The surface that this nanobody covered on EYQ27_14335, a UPF0102 protein from Gemmatimonadota, consisted of one face of a helix together with neighbouring strands and loops. The structures were computed, and every shift in binding was likewise a prediction, never a measurement.

Target sequence: MAVSPHHGPHALGRRGEQLAIQYLSAAGWTILAGNYRFGRREVDLVVRRAGLIAFVEVKTRAGDGYGRPEDALTWKKRREIEAVAAEYLVRHPVHEAQIRFDVIAIEVGPDRGVTRLEHIEDAWRPGWR

Starting nanobody: QLQLVETGGGLVKPGGSLRLSCVVSGFTLSDYLMAWVRQAPGKELEWVSDITMDVGYSYYADSVKGRFTISTDNAKNTLYLQMSSLKPEDTAVYYCARIEFSGGGGEVYWGQGTQVTVSS

Computed backbone of the complex, before any changes:
């Protein structure tokens, strides 16, 4: 088989993460970490602006798919991100920061142009208190 | 007032077992993400295990999987860590932690820690 490029789900996700970083940087956020991992648990981005730290999951979909990209974020993934955030705070003691969980939803069209990029601030609250 | 008090640490030989307890007061244990976190001499904090009572979900670091068990007794407001097959690399101060994201900010409430030493 000849070597050929492929555009699987990983390539689309990586592009979505790059677009999210460009958006967040232009909006004044500092990227503290990308693909922050804690064991098998992971969040796409950890970002800060002033006294707010946001844990951001990026969801990207081709525009002809069913449902909005953010609808693919399961309750199990939300709990995973909350645990990652807790671990982050333990390892990186921060002075009186507010914590928020955000989603960046991205849709790309058939020509690979971005047809939607929405920063959904405060997209969910932890399932525990 | 909010308190977390760890007990049950001590000196144990490799292969031995210990049960750590964290008695909490000032809050309902089952409403929060609770964790055991350890720090070995000269090392960074390491997340050992956590439990979220509302869904009964438990997590273990790869280094302790199969050897440690996190549990709670809600009637006694106590979080436990049962440690078995202990190894010298398990030597650390073990902390009980409550994690909170409500009330305007992210907060971690710590106990004072209990020393576990695994040595021949």
């Amino acid at each position: 088989m000849a070597v050929s490029p492929h555009h699987g789900p990983h390539a689309l996700g990586r592009r979505g993460e790059q677009l999210a970083i460009q958006y967040l940087s232009a909006a004044g956020w500092t990227i503290l970490a990308g693909n922050y991992r804690f064991g098998r648990r992971e969040v796409d981005l950890v970002v800060r602006r002033a006294g707010l730290i946001a844990f951001v999951e990026v969801k990207t979909r081709a525009g002809d798919g069913y449902g909005r990209p953010e609808d693919a974020l399961t309750w199990k993934k939300r709990r995973e991100i909350e645990a990652v955030a807790a671990e982050y705070l333990v390892r990186h003691p921060v002075h009186e920061a507010q914590i928020r969980f955000d989603v960046i939803a991205i849709e790309v069209g058939p020509d690979r142009g971005v047809t939607r990029l929405e920063h959904i601030e405060d997209a969910w609250r932890p399932g525990w208190r | 007032q909010l308190q977390l008090v760890e007990t049950g640490g001590g000196l144990v030989k490799p292969g031995g077992s210990l049960r750590l307890s964290c008695v909490v007061s000032g809050f309902t244990l089952s409403d929060y993400l609770m964790a055991w976190v350890r720090q070995a001499p000269g090392k960074e904090l390491e997340w050992v295990s956590d439990i979220t009572m509302d869904v009964g979900y438990s997590y273990y670091a790869d280094s302790v999987k199969g050897r440690f068990t996190i549990s709670t007794d809600n009637a006694k407001n106590t979080l436990y860590l049962q440690m078995s097959s202990l190894k010298p690399e398990d030597t650390a101060v073990y902390y009980c932690a409550r994690i909170e994201f409500s009330g305007g900010g992210g907060e971690v409430y710590w106990g004072q820690g209990t020393q576990v030493t695994v040595s021949s």

Residues are numbered sequentially along each chain, without an antibody numbering scheme. Each variant was made from the best design so far, the incumbent, and compared with it.

With Y59E in CDR2, predicted affinity increased. The binder's tyrosine had rested against the target's Phe38 and Arg41. Glutamate kept both contacts and reached the intervening loop, touching Gly39 and forming a salt bridge with Arg40 and a hydrogen bond to its backbone. An acid probably suited this arginine-rich patch, although contacts also shifted elsewhere, with CDR1 losing its hold on the target's C-terminus. This variant became the incumbent.

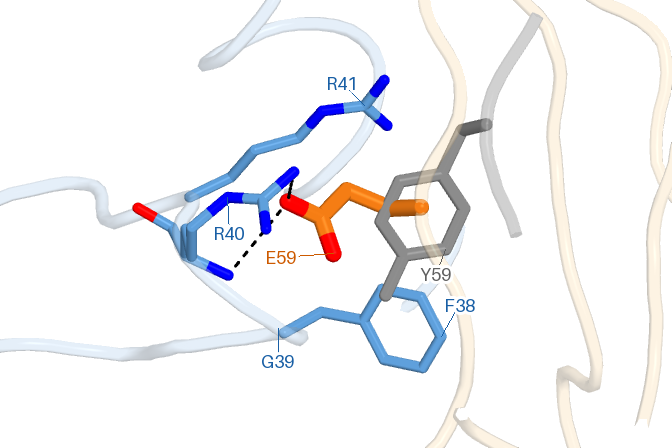
Y59E beside target Phe38, Gly39, Arg40 and Arg41, with the old side chain gray, the new one orange and target residues blue. These views use one predicted model apiece and draw its polar contacts as dashes; the text counts only contacts that most of the models share.

The variant combining Y57E and G105K was predicted to bind more tightly. In CDR2, Tyr57 had touched the target's Lys76 and hydrogen-bonded to Glu80, whereas Glu57 formed a salt bridge with Lys76. In CDR3, Lys105 replaced a scarcely engaged glycine and paired with the target's Glu96. Either charge pair might have helped, and both mutations were carried forward.

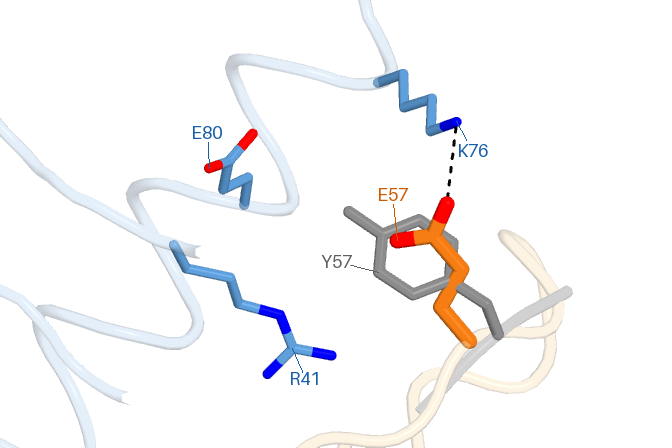
Y57E with target Arg41, Lys76 and Glu80.

When E59Y was paired with E100Y, predicted affinity fell sharply. Restoring the binder's Tyr59 removed the salt bridge and hydrogen bond to the target's Arg40, which probably explained part of the loss. Binder position 100 made no lasting target contact with either side chain, but an indirect cost there remained possible. Neither mutation was kept.

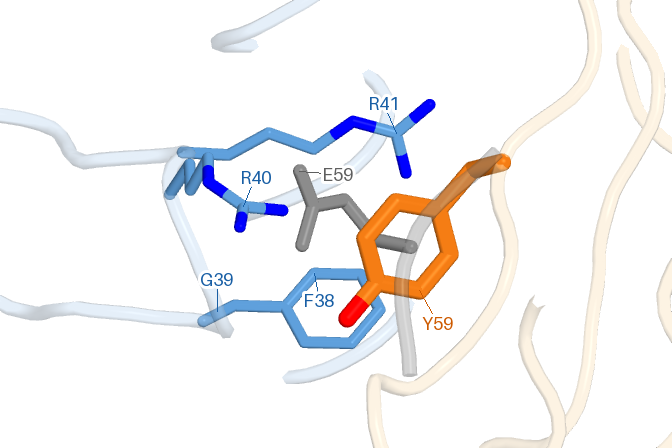
E59Y with target Phe38, Gly39, Arg40 and Arg41.

G106L in CDR3 improved predicted binding. Glycine had only grazed the target's Leu89 and Ile99, while leucine lay against Ala86 and Leu89 on the helix. Covering this nonpolar patch apparently outweighed the loss of a contact between the binder's Ile99 and the target's Ala86. The mutation joined the incumbent.

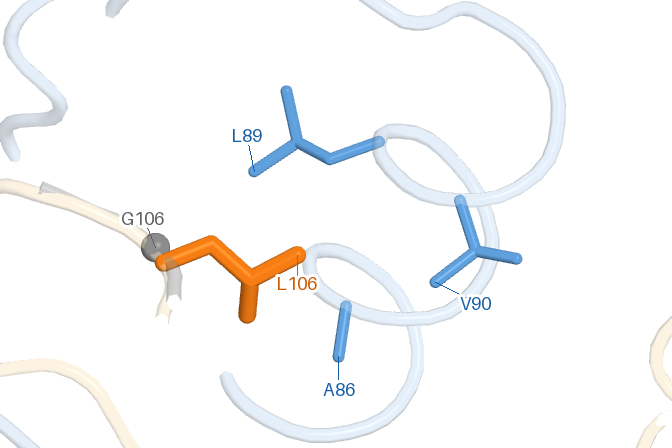
G106L with target Ala86, Leu89 and Val90.

Predicted affinity decreased with F101I, also in CDR3. The binder's phenylalanine had spanned a site formed by Glu82, Ala85, Ala86 and Leu89 of the target helix and the target's own Ile99, Phe101 and Pro126. Isoleucine lost the helix contacts, suggesting that a smaller, branched side chain could not fill the space. Phenylalanine stayed.

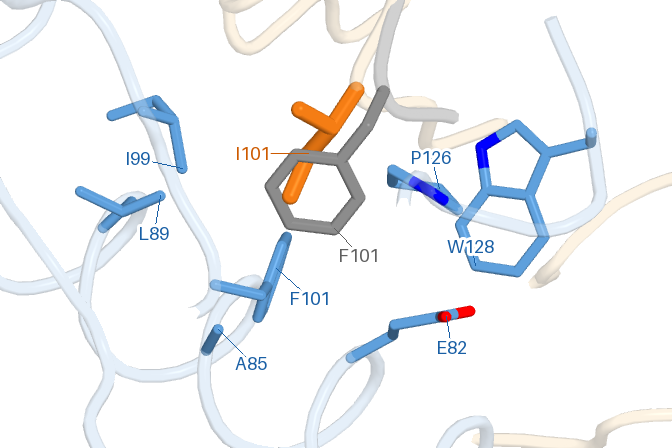
F101I with target Glu82, Ala85, Leu89, Ile99, Phe101, Pro126 and Trp128.

V55W and S58D together left predicted binding essentially unchanged. In CDR2, Trp55 retained valine's contacts with the target's Trp75 and Arg79 but lost Lys76. Asp58, like serine, hydrogen-bonded to the target's Arg40 through its main chain, an interaction that need not depend on the side chain. The incumbent stood.

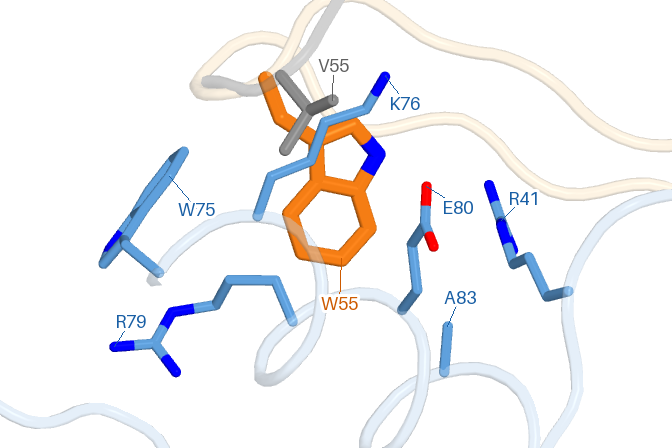
V55W with nearby target residues, including Trp75, Lys76 and Arg79.

A variant bearing E59W and F101Y was predicted to bind far more weakly. The binder's Trp59 stayed near the target's Phe38 and Arg41 but lost glutamate's bonds to Arg40. Its Tyr101 gained hydrogen bonds to the backbone of the target's Ile99 and Arg129, yet gave up the helix contacts that phenylalanine had made. Either loss could have been costly, and the pair was discarded.

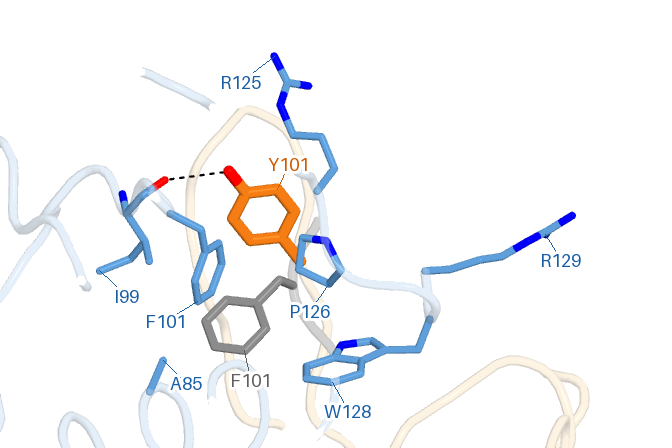
F101Y with nearby target residues, including Ile99, Phe101, Arg125, Pro126 and Arg129.

G103D made no appreciable difference to predicted affinity and was not retained. Glycine and aspartate alike only brushed the target's Gln98, so this CDR3 position seemed to offer the added charge no partner.

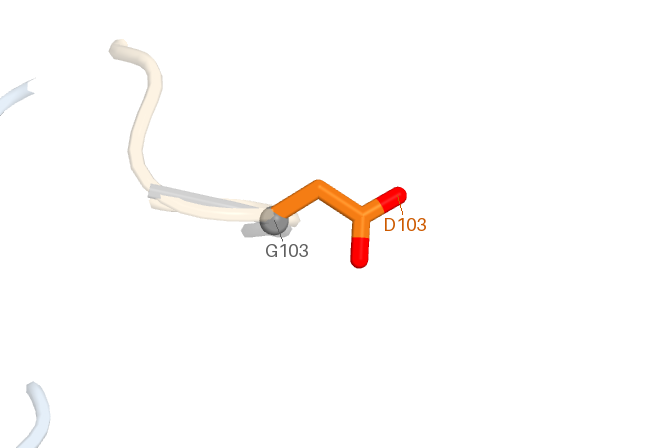
G103D, with no target residue close enough to be drawn.

With K105N, predicted binding held steady. The binder lost its salt bridge to the target's Glu96, and asparagine merely skimmed Ala97, Gln98 and Ile99. The bridge therefore seemed to be worth little, pointing indirectly to Y57E as the more useful half of the earlier pair. The incumbent kept Lys105.

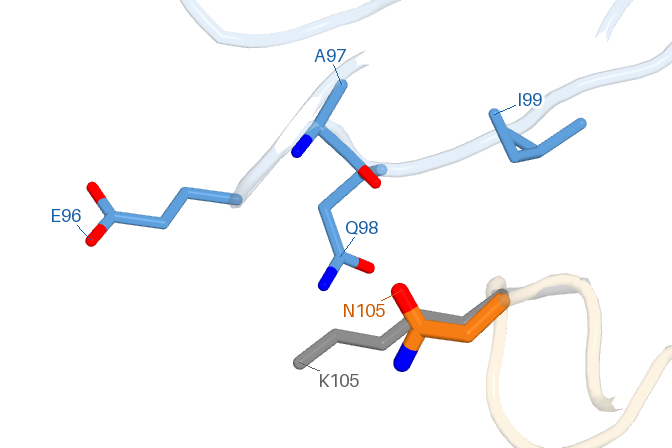
K105N with target Glu96, Ala97, Gln98 and Ile99.

D31E in CDR1 left predicted affinity about where it was. Aspartate had made only glancing contact with the target's Arg129, and the longer glutamate did no more than graze Trp128 and Arg129. It was not adopted.

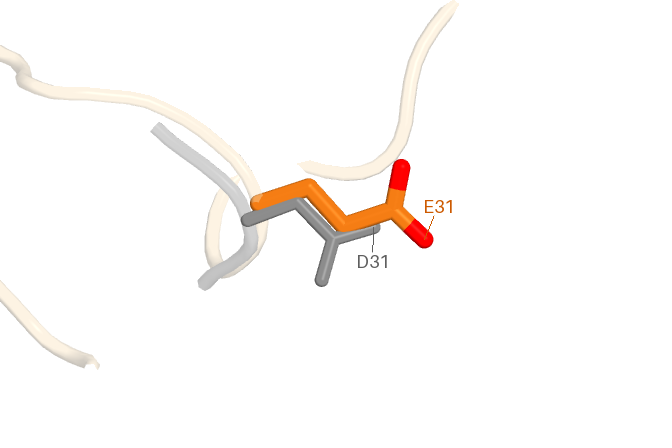
D31E, with no target residue near enough to be shown.

Predicted binding was effectively unchanged by D54E in CDR2. Both acids touched the target's Trp75 and formed a salt bridge with Arg79, so the extra methylene apparently altered little. Asp54 remained in the binder.

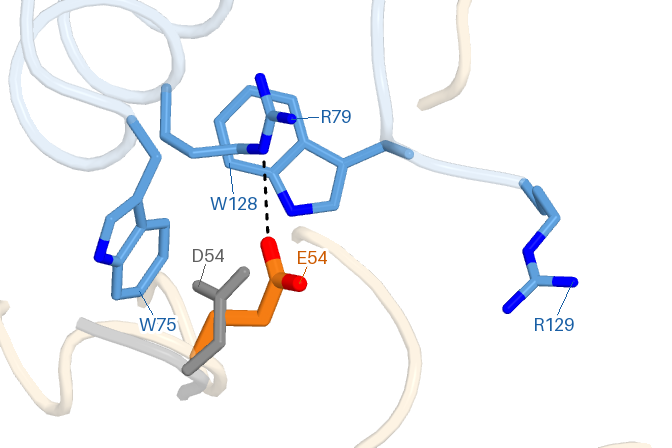
D54E with target Trp75, Arg79, Trp128 and Arg129.

The T52A variant was predicted to bind about as tightly as the incumbent, which it did not replace. This CDR2 threonine had been in marginal contact with the target's Arg41, while alanine sat against Trp128. The hydroxyl group appeared dispensable.

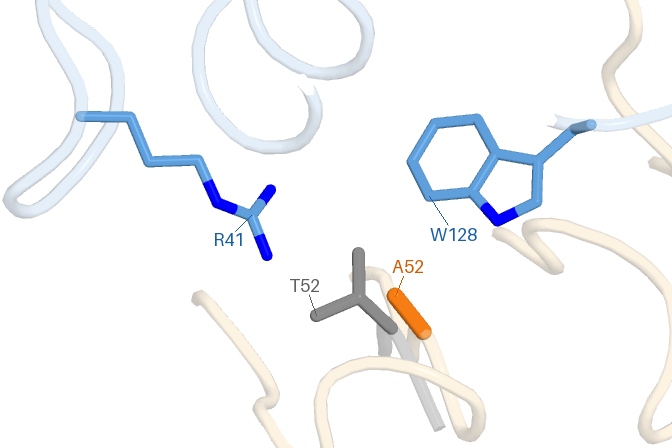
T52A with target Arg41 and Trp128.

D50W combined with G104V greatly reduced predicted binding. In CDR2, tryptophan exchanged aspartate's salt bridge with the target's Arg41 for contact with Phe38, Arg41 and Ala83. The binder's Glu57 and Glu59 now paired with Arg41, while its Ser58 lost the hydrogen bond to Arg40. In CDR3, Val104 kept glycine's main-chain hydrogen bond to the target's Ile99 and added contact with Gln98. Disruption around the arginines was a plausible cause, although neither mutation was tested alone. Both were dropped.

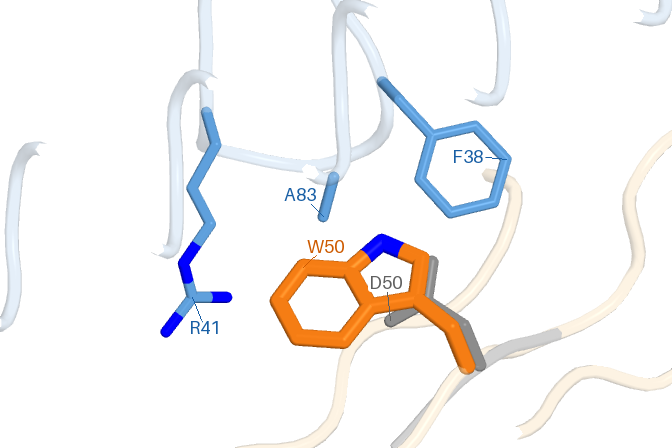
D50W with target Phe38, Arg41 and Ala83.

After L106I, predicted affinity stayed level. Isoleucine covered the target's Ala86 and Leu89 as leucine had, and the binder's Ile99 regained contact with Ala86. The patch seemed to accept either aliphatic shape, and leucine was retained.

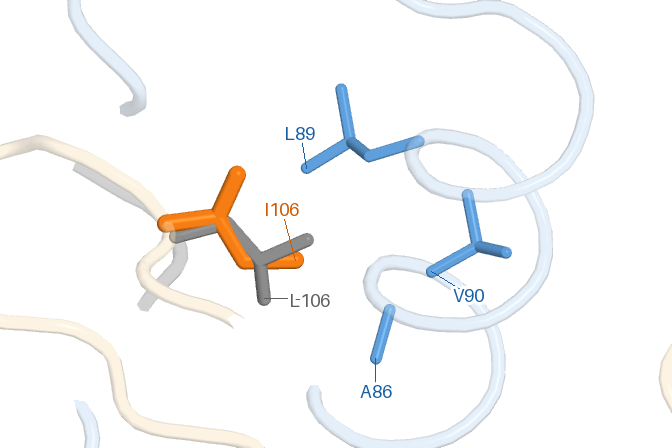
L106I with target Ala86, Leu89 and Val90.

The charge reversal D54K had little effect on predicted binding. Lysine lost the salt bridge to the target's Arg79 but still touched Trp75 and reached Trp128 and Arg129. Either the bridge mattered little or the new contacts compensated. The incumbent remained.

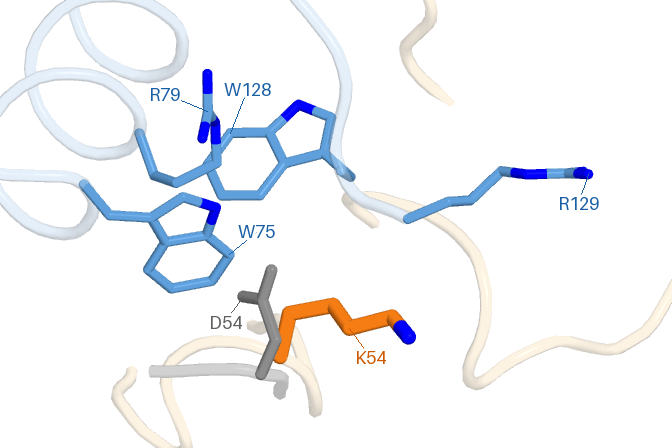
D54K with target Trp75, Arg79, Trp128 and Arg129.

Predicted affinity fell when D31W accompanied D54L. The binder's Trp31 brushed the target's Trp128 instead of Arg129, and its Leu54 left Trp75 and Arg79 for Trp128. These contacts did not readily explain the result, since D54K had lost the same salt bridge without penalty. The variant was set aside.

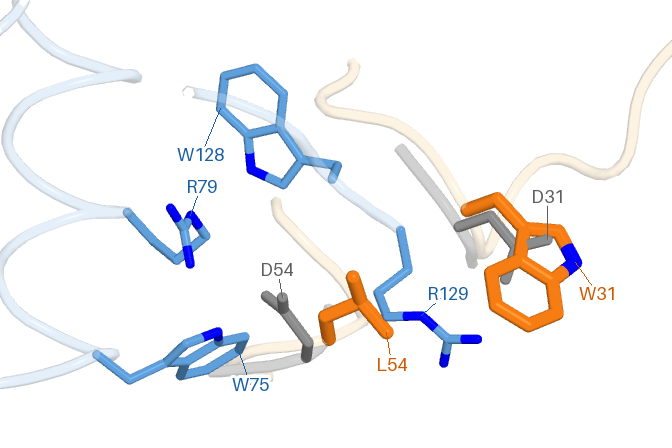
D54L and D31W with target Trp75, Arg79, Trp128 and Arg129.

G104A produced no clear change in predicted affinity and was not kept. Alanine preserved the main-chain hydrogen bond to the target's Ile99 and touched Gln98, as valine had. This cast further suspicion on D50W in the earlier pair, though branched valine might have carried a cost that alanine did not.

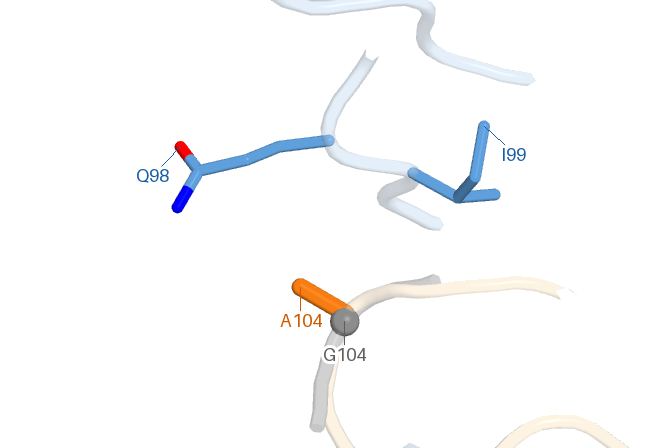
G104A with target Gln98 and Ile99.

The best design overall carried Y57E, Y59E, G105K and G106L. It was predicted to bind far more tightly than the starting nanobody, and its interface was modelled with confidence.

Final nanobody: QLQLVETGGGLVKPGGSLRLSCVVSGFTLSDYLMAWVRQAPGKELEWVSDITMDVGESEYADSVKGRFTISTDNAKNTLYLQMSSLKPEDTAVYYCARIEFSGGKLEVYWGQGTQVTVSS

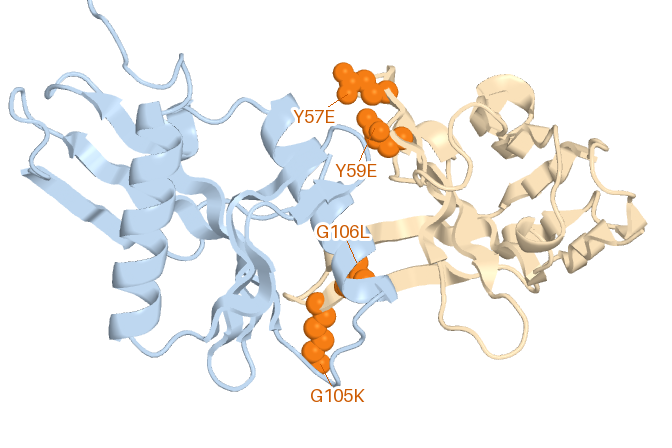
The whole final complex, with the target pale blue, the binder pale orange and side chains that differ from the start as orange spheres.

The predictions favored a binder that met the target's basic residues with acids and its nonpolar helix face with well-fitted hydrophobic side chains. In CDR2, that meant Glu59 against the target's Arg40 and, on the less direct evidence of paired mutations, Asp50 against Arg41 and Glu57 against Lys76. In CDR3, it meant phenylalanine at 101, between helix and strand, and leucine or isoleucine at 106, over the target's Ala86 and Leu89. The binder's framework residues Leu45 and Trp47 also lay against the helix but were never varied.

Binder positions 31, 52, 54, 55, 58 and 103 to 105 each tolerated a substitution without predicted gain. The predictions disfavored shrinking the binder's Phe101 to isoleucine and replacing its Glu59 with an aromatic residue. Tryptophan at 50, tyrosine at 101 and joint hydrophobic replacements at 31 and 54 also appeared best avoided, although each was seen only in a double mutant.